# Minibinder substitutions against Nephrocystin-3-like

The target was Nephrocystin-3-like from Boreoeutheria, possibly a single domain of it.

Target sequence: MAAEYFDALKQYEKTCAGGDGLICLADLYETLGRFLKDLGLLSQAVVPLQRSLEIRETALDPDHPRVAQSLRQLASVYVQWKKFGNAEQLYTQALEISENAYGAGHPHTARELDALAALCQKQNKYEQAEHFRKKSSKIRQKTTRRKSNL

Starting binder sequence: MSEEERREIEERMLRKFRERKRRFEEEAAERGYTPEEYARAKIRLLRDAFEFVAELKRRLDPDISPEDLVRFLLALIRLVLQ

Here is the predicted structure of the unmutated complex.
């Protein structure tokens, strides 16, 4: 079922070669993947999300924030599918991109660390989860003014 | 909700989408779209298909399966890409 429309969309990609068309199609694939994930069709959601990632990796700078966005979307499918190893690999890649694009001390990097912490928590890896939370907390502490109200 | 009621809603939504596609085709012809403009407009129409399926889900939940929603989406995608 999902494979049939994907084949049709892949044929359409050839007519969108180059320019904004292919990037717009990557956004479409991402939207389709999210739709399938929300329906609980997890294995089917991977296909368009993977294609969106591939297009963005090829058409954009490898450290582009949209590449990290695709990695997070794909990882979230694997989390829902309870394939935590696959999710960890993807979130780790997204973290690397955010560090390269924004720096290790940036709030976007803290969000990636929060995702990894949540993933470890779901696996009862509490020491690893705390490791990521401490790193994220350090970043947030440095990037925001402290409030003195108690 | 009966199967007949569900089918009537699906048919109404499909007719609305076909009308949207027809208006797109008419506009493209009247304005003389370049191949690039035509491709971008088709991508917008594909995005409209997702909105139609989301609306169908809102109207029919929980009386429509995820598989039937995907089948409906596939039909809309095929209409756009013909």
């Amino acid at each position: 079922m999902a494979a049939e429309y994907f084949d049709a969309l892949k044929q359409y990609e050839k007519t969108c070669a180059g320019g904004d068309g292919l990037i717009c199609l990557a956004d479409l694939y991402e939207t389709l993947g999210r739709f399938l994930k929300d329906l609980g069709l997890l294995s089917q959601a991977v296909v368009p999300l993977q294609r969106s990632l591939e297009i963005r990796e090829t058409a954009l700078d490898p450290d582009h924030p949209r590449v990290a966005q695709s990695l997070r979307q794909l990882a979230s499918v694997y989390v829902q599918w309870k394939k935590f190893g696959n999710a960890e690999q993807l979130y780790t890649q997204a973290l690397e991109i955010s560090e390269n694009a924004y720096g290790a001390g940036h709030p976007h990097t803290a969000r990636e660390l929060d995702a990894l912490a949540a993933l470890c928590q779901k696996q009862n890896k509490y020491e690893q989860a705390e490791h990521f939370r401490k790193k994220s907390s350090k970043i947030r502490q440095k990037t925001t003014r402290r409030k003195s109200n108690l | 909700m009966s199967e007949e009621e569900r089918r009537e809603i699906e048919e109404r939504m499909l007719r609305k989408f076909r009308e949207r596609k027809r208006r797109f085709e008419e506009e493209a012809a009247e304005r003389g779209y370049t191949p690039e403009e035509y491709a971008r407009a088709k991508i917008r129409l594909l995005r409209d298909a997702f909105e139609f399926v989301a609306e169908l889900k809102r109207r029919l939940d929980p009386d429509i399966s995820p598989e039937d929603l995907v089948r409906f989406l596939l039909a809309l995608i095929r209409l756009v890409l013909q």

All structures and binding outcomes described here were computed predictions, not laboratory measurements.

## 1. F50I+L81M

The predicted binding verdict on F50I+L81M was a large improvement over the starting design. On binder helix 2, F50 had rested against target L28, T31 and L32, whereas the smaller I50 met T31, L32 and F35. On helix 3, M81 kept target A8 and Y12 but lost L9. Isoleucine may have fitted this mostly nonpolar patch better, although neither substitution was tested alone. This variant became the incumbent.

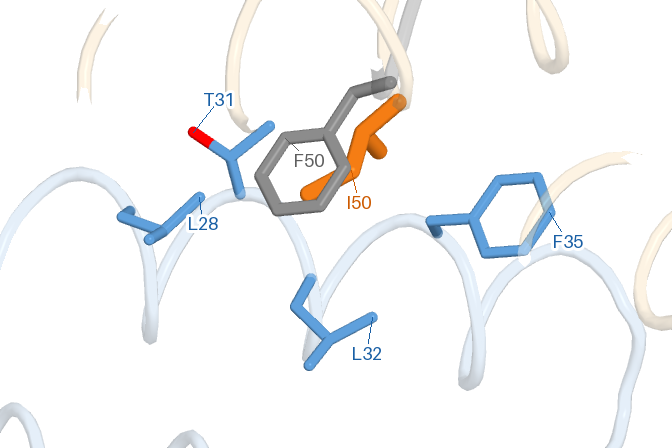
F50I with target L28, T31, L32 and F35, showing the old side chain in gray, the new one in orange and target residues in blue. Throughout, dashed lines are the polar contacts of just the one model drawn; the description keeps to bonds found in a majority of the models.

## 2. E36M+I43P+K57E+I77V

Against the incumbent, E36M+I43P+K57E+I77V was predicted to lose heavily on binding. Binder I43 had nestled among target Y12, C24, L25 and L28, and the variant could not be placed reliably on the target. Proline lacks the backbone hydrogen that a helix needs, so distortion of helix 2 was a plausible cause, though the other substitutions may have contributed. The incumbent stayed.

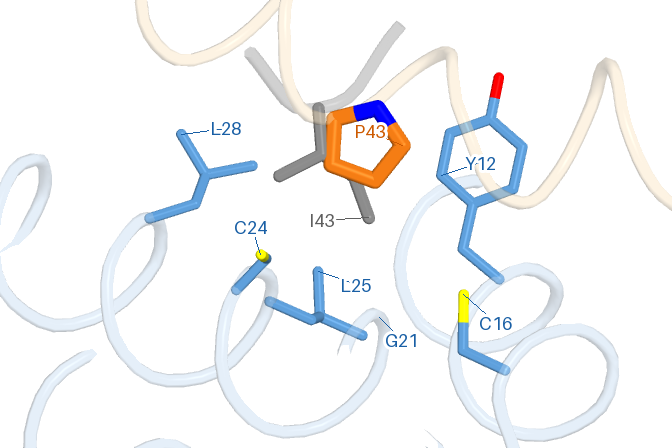
I43P laid onto the earlier design's pose, near target Y12, C24, L25 and L28.

## 3. P66M+I77S

The modelled affinity of P66M+I77S trailed that of the incumbent, and neither helix 3 substitution was kept. M66 retained proline's contact with target L39 and added L41, while S77 still touched target Y5. Elsewhere, binder R47 lost target D27 and L28. A small, polar serine may have covered the tyrosine ring less well than isoleucine, but the contacts did not settle the cause.

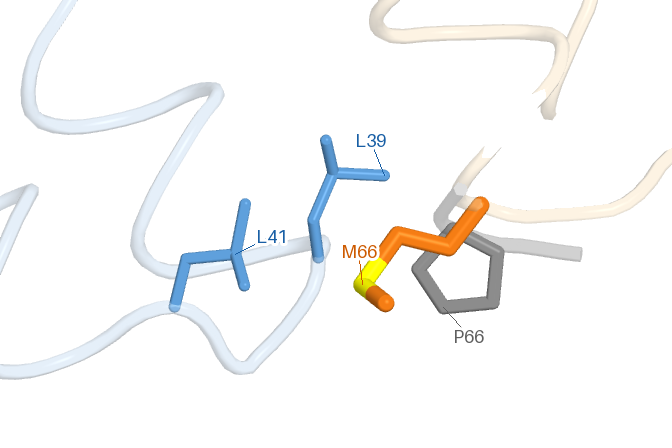
P66M beside target L39 and L41.

## 4. A39S+R40W+I50K

Carrying A39S+R40W+I50K, the modelled complex appeared far less stable than the incumbent's. No dependable binding arrangement emerged. On binder helix 2, A39 had touched target Y12, R40 had lain against G21 and C24, and I50 had covered T31, L32 and F35. Burying a charged lysine in that last patch was probably costly, though the bulky tryptophan could also have interfered. The variant was dropped.

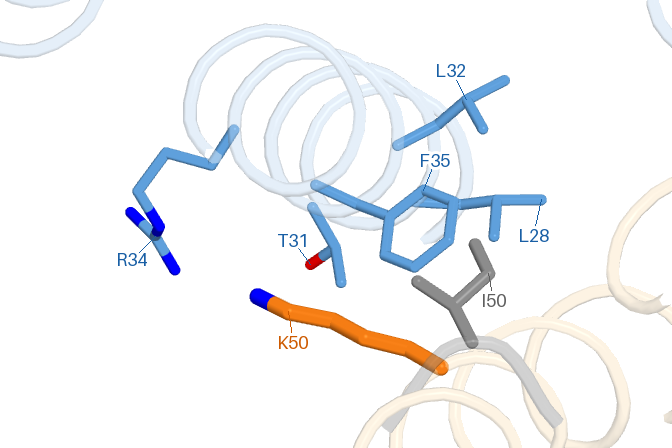
I50K superimposed on the earlier design's pose, with target L28, T31, L32, R34 and F35.

## 5. L46M+I50Q+K57R+L69I

For L46M+I50Q+K57R+L69I, predicted target affinity was far lower than the incumbent's. Binder L46 had leaned on target L28, and binder L69 on target L39, but the variant's placement was too uncertain to assign new contacts. Glutamine again put a polar group at position 50, where it may have lacked hydrogen-bond partners. Its effect was not isolated, and nothing carried forward.

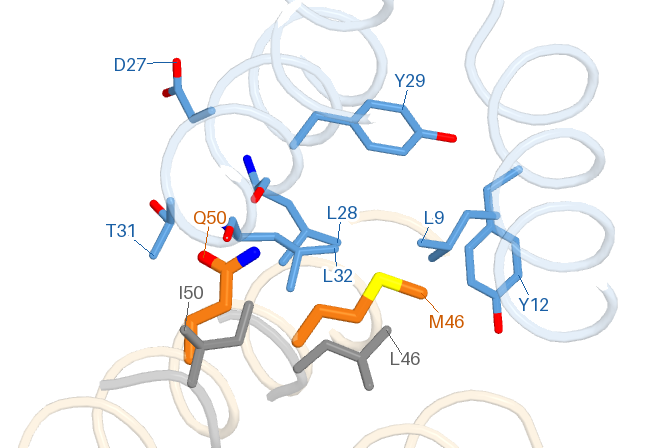
I50Q and L46M laid onto the earlier design's pose, near target Y12, L28, T31 and L32.

## 6. I50Y+R78M

The computed verdict on I50Y+R78M was much worse binding. The variant found no convincing position on the target. Tyrosine brought a large ring and a hydroxyl to the site facing target T31, L32 and F35, while methionine could not reproduce the hydrogen bond from R78 on binder helix 3 to target Y5. Either change could have been responsible, and both were discarded.

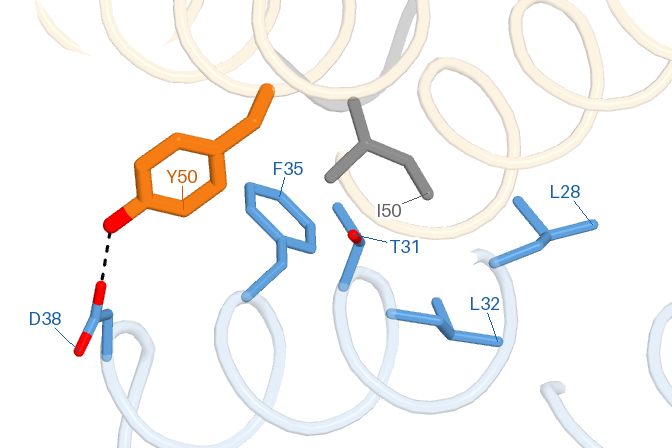
I50Y with target L28, T31, L32, F35 and D38.

## 7. I50F+E51G

Against the incumbent, I50F+E51G was expected to lose on binding by a wide margin, and it was not kept. Its bound geometry was uncertain. Binder E51 had only grazed target T31, and F50 had formed an interface in the starting design, so contacts alone did not explain this. Glycine may have loosened helix 2 just where the bulkier ring returned.

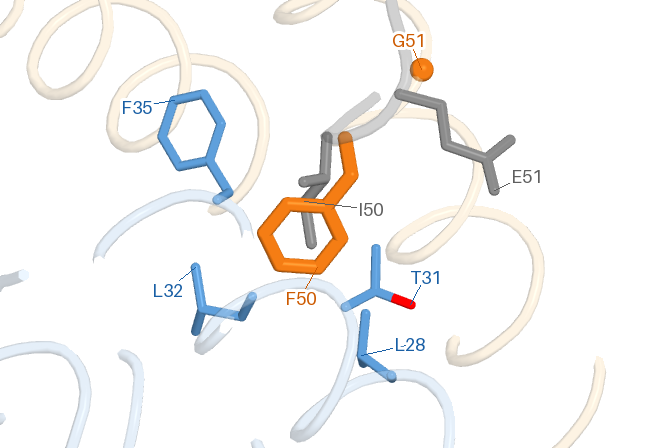
I50F and E51G overlaid on the earlier design's pose, with target L28, T31, L32 and F35.

## 8. P35E+E36L+V53L+L74R

The predicted affinity conferred by P35E+E36L+V53L+L74R exceeded the incumbent's. On binder helix 2, E35 settled against target T15, which proline had only brushed. L36 kept target C16 but gave up a hydrogen bond to the G21 backbone, and L53 stayed on target F35. On helix 3, R74 traded leucine's packing against target M1 and Y5 for a salt bridge with E4. Fuller nonpolar packing or the new charge pair may have helped. All four substitutions entered the incumbent.

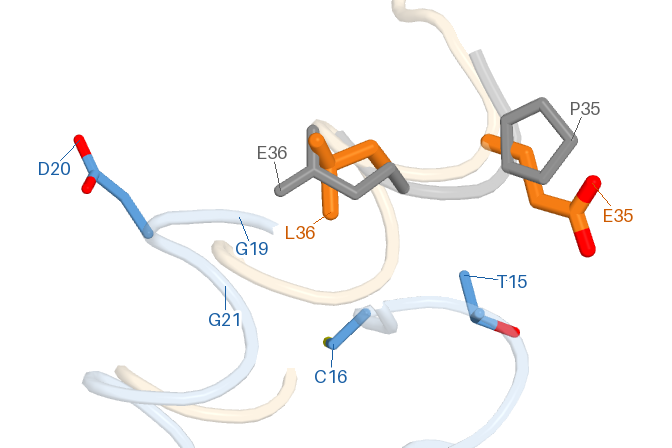
E36L and P35E near target T15, C16, G19, D20 and G21.

## 9. E35G+A39V+R47H+L53F

With E35G+A39V+R47H+L53F, the predicted complex looked far less stable than the incumbent's. All four lay on binder helix 2. G35 and V39 both lost target T15, while H47 gave up target D27 and formed a hydrogen bond to T31. F53 remained on target F35, but binder L36 slipped from target C16 to D20. Disturbed packing around binder positions 35 to 39 may have outweighed the new bond. The incumbent stood.

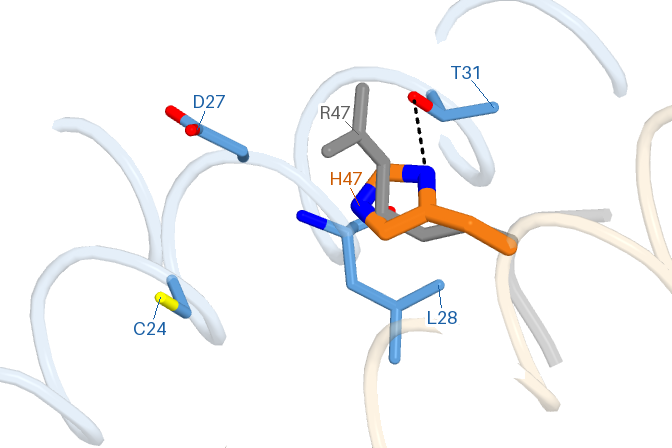
R47H with target C24, D27, L28 and T31.

## 10. R40M+V70Y

R40M+V70Y had a computed affinity similar to the incumbent's and was not adopted. Binder M40 kept target G21 and added D20. On helix 3, V70 had scarcely reached the target, whereas Y70 lay against its A2, Y5, L36 and L41 and hydrogen-bonded to Q44. Binder L73 lost target Y5, however, so the wider footprint may have come at the expense of existing packing.

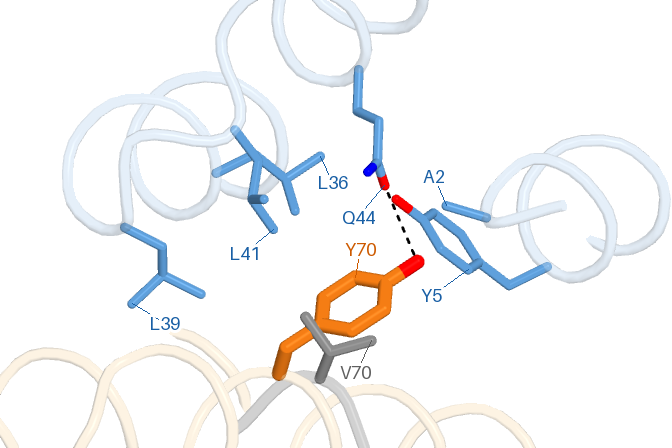
V70Y among target A2, Y5, L36, L39, L41 and Q44.

## 11. R40M+K42E+L73M

The verdict on R40M+K42E+L73M was improved predicted binding. On binder helix 2, M40 again reached target D20, and E42 added a hydrogen bond to target Y12, where lysine had only packed. On helix 3, M73 kept target Y5 and F35 but lost L32. Binder L46 also gained target Y12, and I77 gained target L9. A carboxylate is a good acceptor for a tyrosine hydroxyl, making E42 a plausible but unproven contributor. This variant became the incumbent.

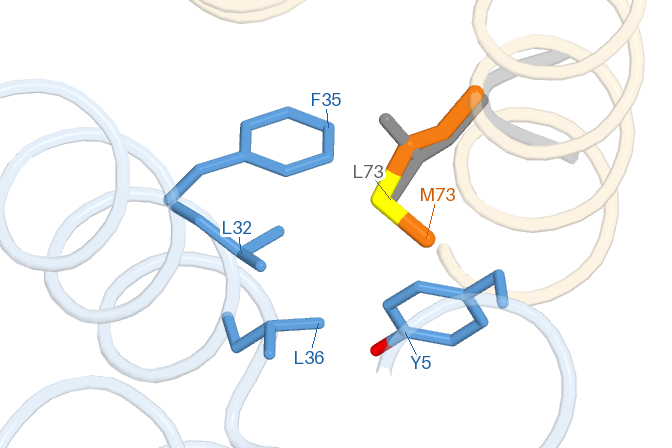
L73M with target Y5, L32, F35 and L36.

## 12. R74V+M81I

Against the incumbent, R74V+M81I roughly tied on predicted binding. In the incumbent, binder R74 now lay against target M1 without its earlier salt bridge, and V74 merely skimmed target Y5. Further along helix 3, I81 held target A8 and Y12 but lost L9. Both positions seemed to tolerate branched nonpolar side chains, but neither substitution was retained.

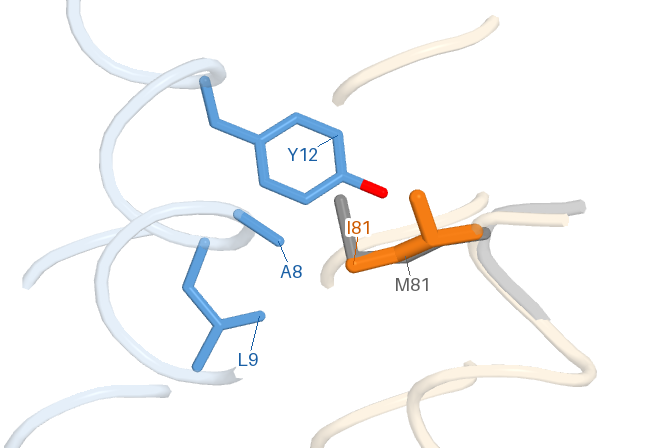
M81I beside target A8, L9 and Y12.

## 13. E51D+L53F+P66N+L69R

The expected affinity of E51D+L53F+P66N+L69R fell far below the incumbent's. Binder D51 and R69 formed salt bridges with target R34 and D38 respectively, and N66 hydrogen-bonded to the target L39 backbone. However, F53 hardly met target F35, where leucine had packed, and binder R47 lost its hydrogen bond to target T31. Polar links must compete with water and may not have repaid these losses. The variant was set aside.

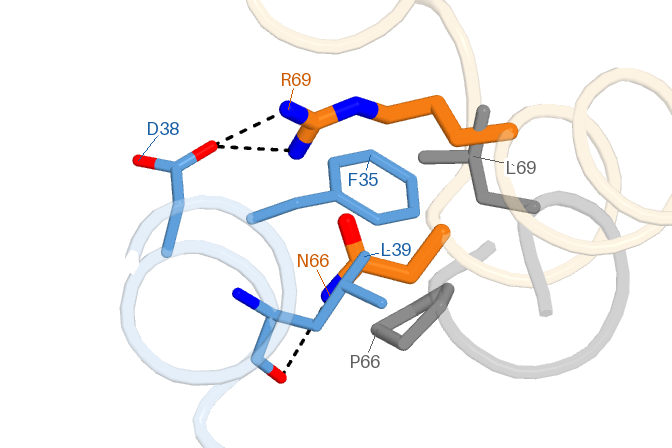
L69R and P66N with target F35, D38 and L39.

## 14. I50V+R74L+I77E

Carrying I50V+R74L+I77E, the modelled complex appeared about as stable as the incumbent's. Binder V50 kept target T31 and F35 but lost L32, L74 added target Y5 to M1, and E77 kept target Y5 while losing L9. Valine preserved the branched, nonpolar character of position 50, and the leucine may have offset small losses. Position 77 evidently accepted a charge in this setting. The incumbent was unchanged.

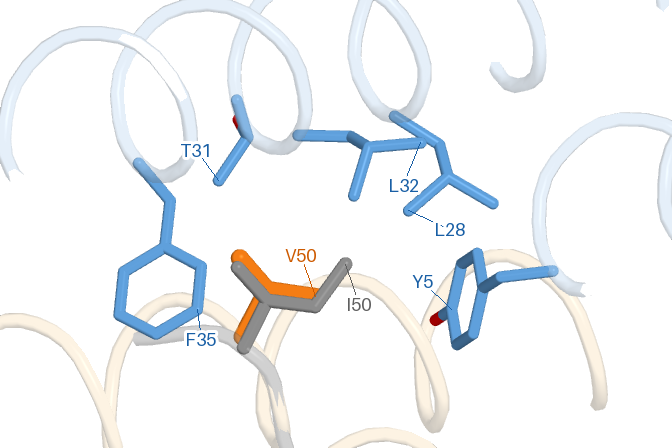
I50V with target Y5, L28, T31, L32 and F35.

## 15. L36Y+L46F+L69Y

For L36Y+L46F+L69Y, predicted target affinity was lower than the incumbent's. Binder Y36 added hydrogen bonds to the backbone of target D20 and G21, F46 exchanged target Y12 for L9, and Y69 added target F35. Binder I77 and M81 both lost target L9, suggesting that the larger rings displaced useful packing. The leucines were kept.

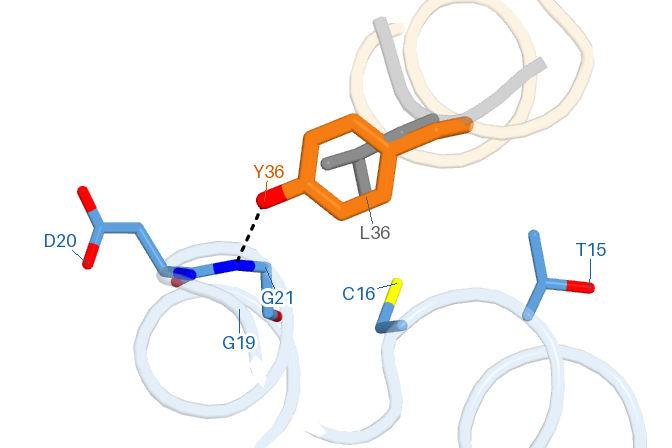
L36Y near target T15, C16, G19, D20 and G21.

## 16. L36M+L53Y+A54F+M73D

The modelled verdict on L36M+L53Y+A54F+M73D was greatly worsened binding. No trustworthy complex was obtained. Binder L53 and M73 had both met target F35, with M73 also on Y5 and A54 just brushing F35. Aspartate probably suited this aromatic surface poorly, and the new rings may have crowded it. None of the substitutions was adopted.

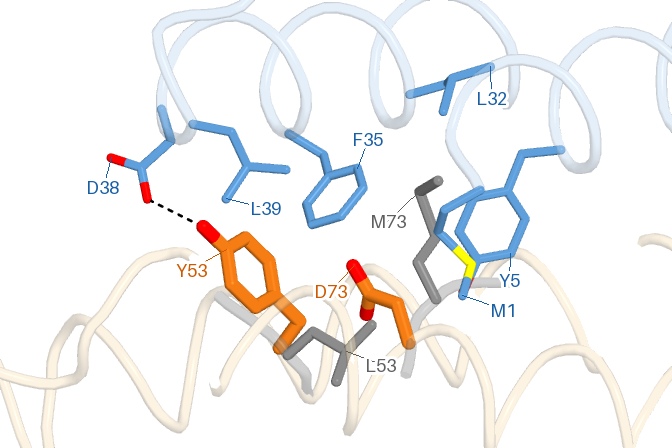
M73D and L53Y with target Y5, L32, F35, D38 and L39.

## 17. E42R+L46M+R47Q+L69F

Against the incumbent, E42R+L46M+R47Q+L69F was predicted to lose badly on binding, and it was dropped. Its position on the target was unresolved. Binder E42 and R47 had hydrogen-bonded to target Y12 and T31 respectively, while L46 had touched target Y12 and L28, and L69 target L39. Altering these together may have removed too much support, but no single cause could be assigned.

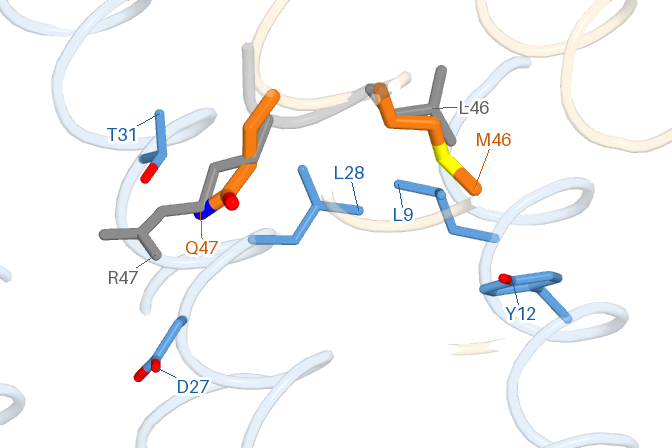
R47Q and L46M with target L9, Y12, D27, L28 and T31.

## Final design and what the predictions favored

The best design was variant 11, which carried P35E+E36L+R40M+K42E+F50I+V53L+L73M+L74R+L81M relative to the start. It was predicted to bind far better than the starting design, with a confidently modelled interface.

Final binder sequence: MSEEERREIEERMLRKFRERKRRFEEEAAERGYTELEYAMAEIRLLRDAIEFLAELKRRLDPDISPEDLVRFMRALIRLVMQ

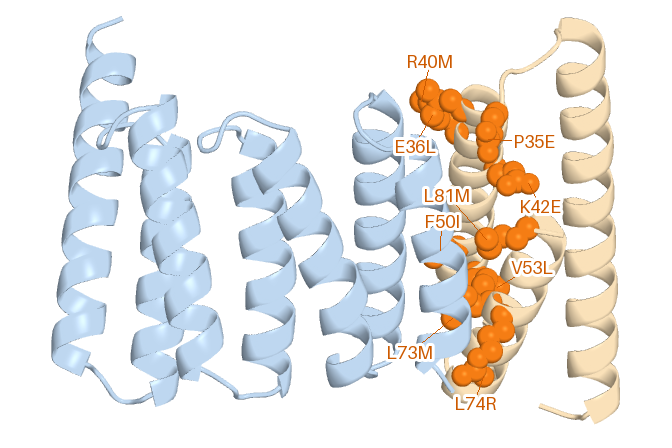
The whole final complex, with the target in pale blue, the binder in pale orange and side chains that differ from the start as orange spheres.

The predictions favored a largely aliphatic face across binder helices 2 and 3. At its center, I43, L46, I50 and L53 covered the target surface running from Y12 and L28 to F35. Position 50 did best with a compact, branched nonpolar residue, isoleucine or valine. From helix 3, L69 met target L39, while M73, I77 and M81 together covered target Y5, A8, L9, Y12 and F35.

Around this core, the favored design had E35, L36, a small A39 and M40 near target T15, C16, D20 and G21, with hydrogen bonds from E42 to target Y12 and from R47 to target T31. Binder positions 70, 74, 77 and 81 appeared more permissive. Because substitutions always came in groups, these preferences remained inferences.

The predictions disfavored variants with proline or glycine introduced into helix 2, polar or aromatic residues at binder position 50, aromatic rings at 46, 53 or 69, or aspartate at 73. Extra salt bridges and hydrogen bonds did not improve predicted binding when the packing of the nonpolar core was disrupted.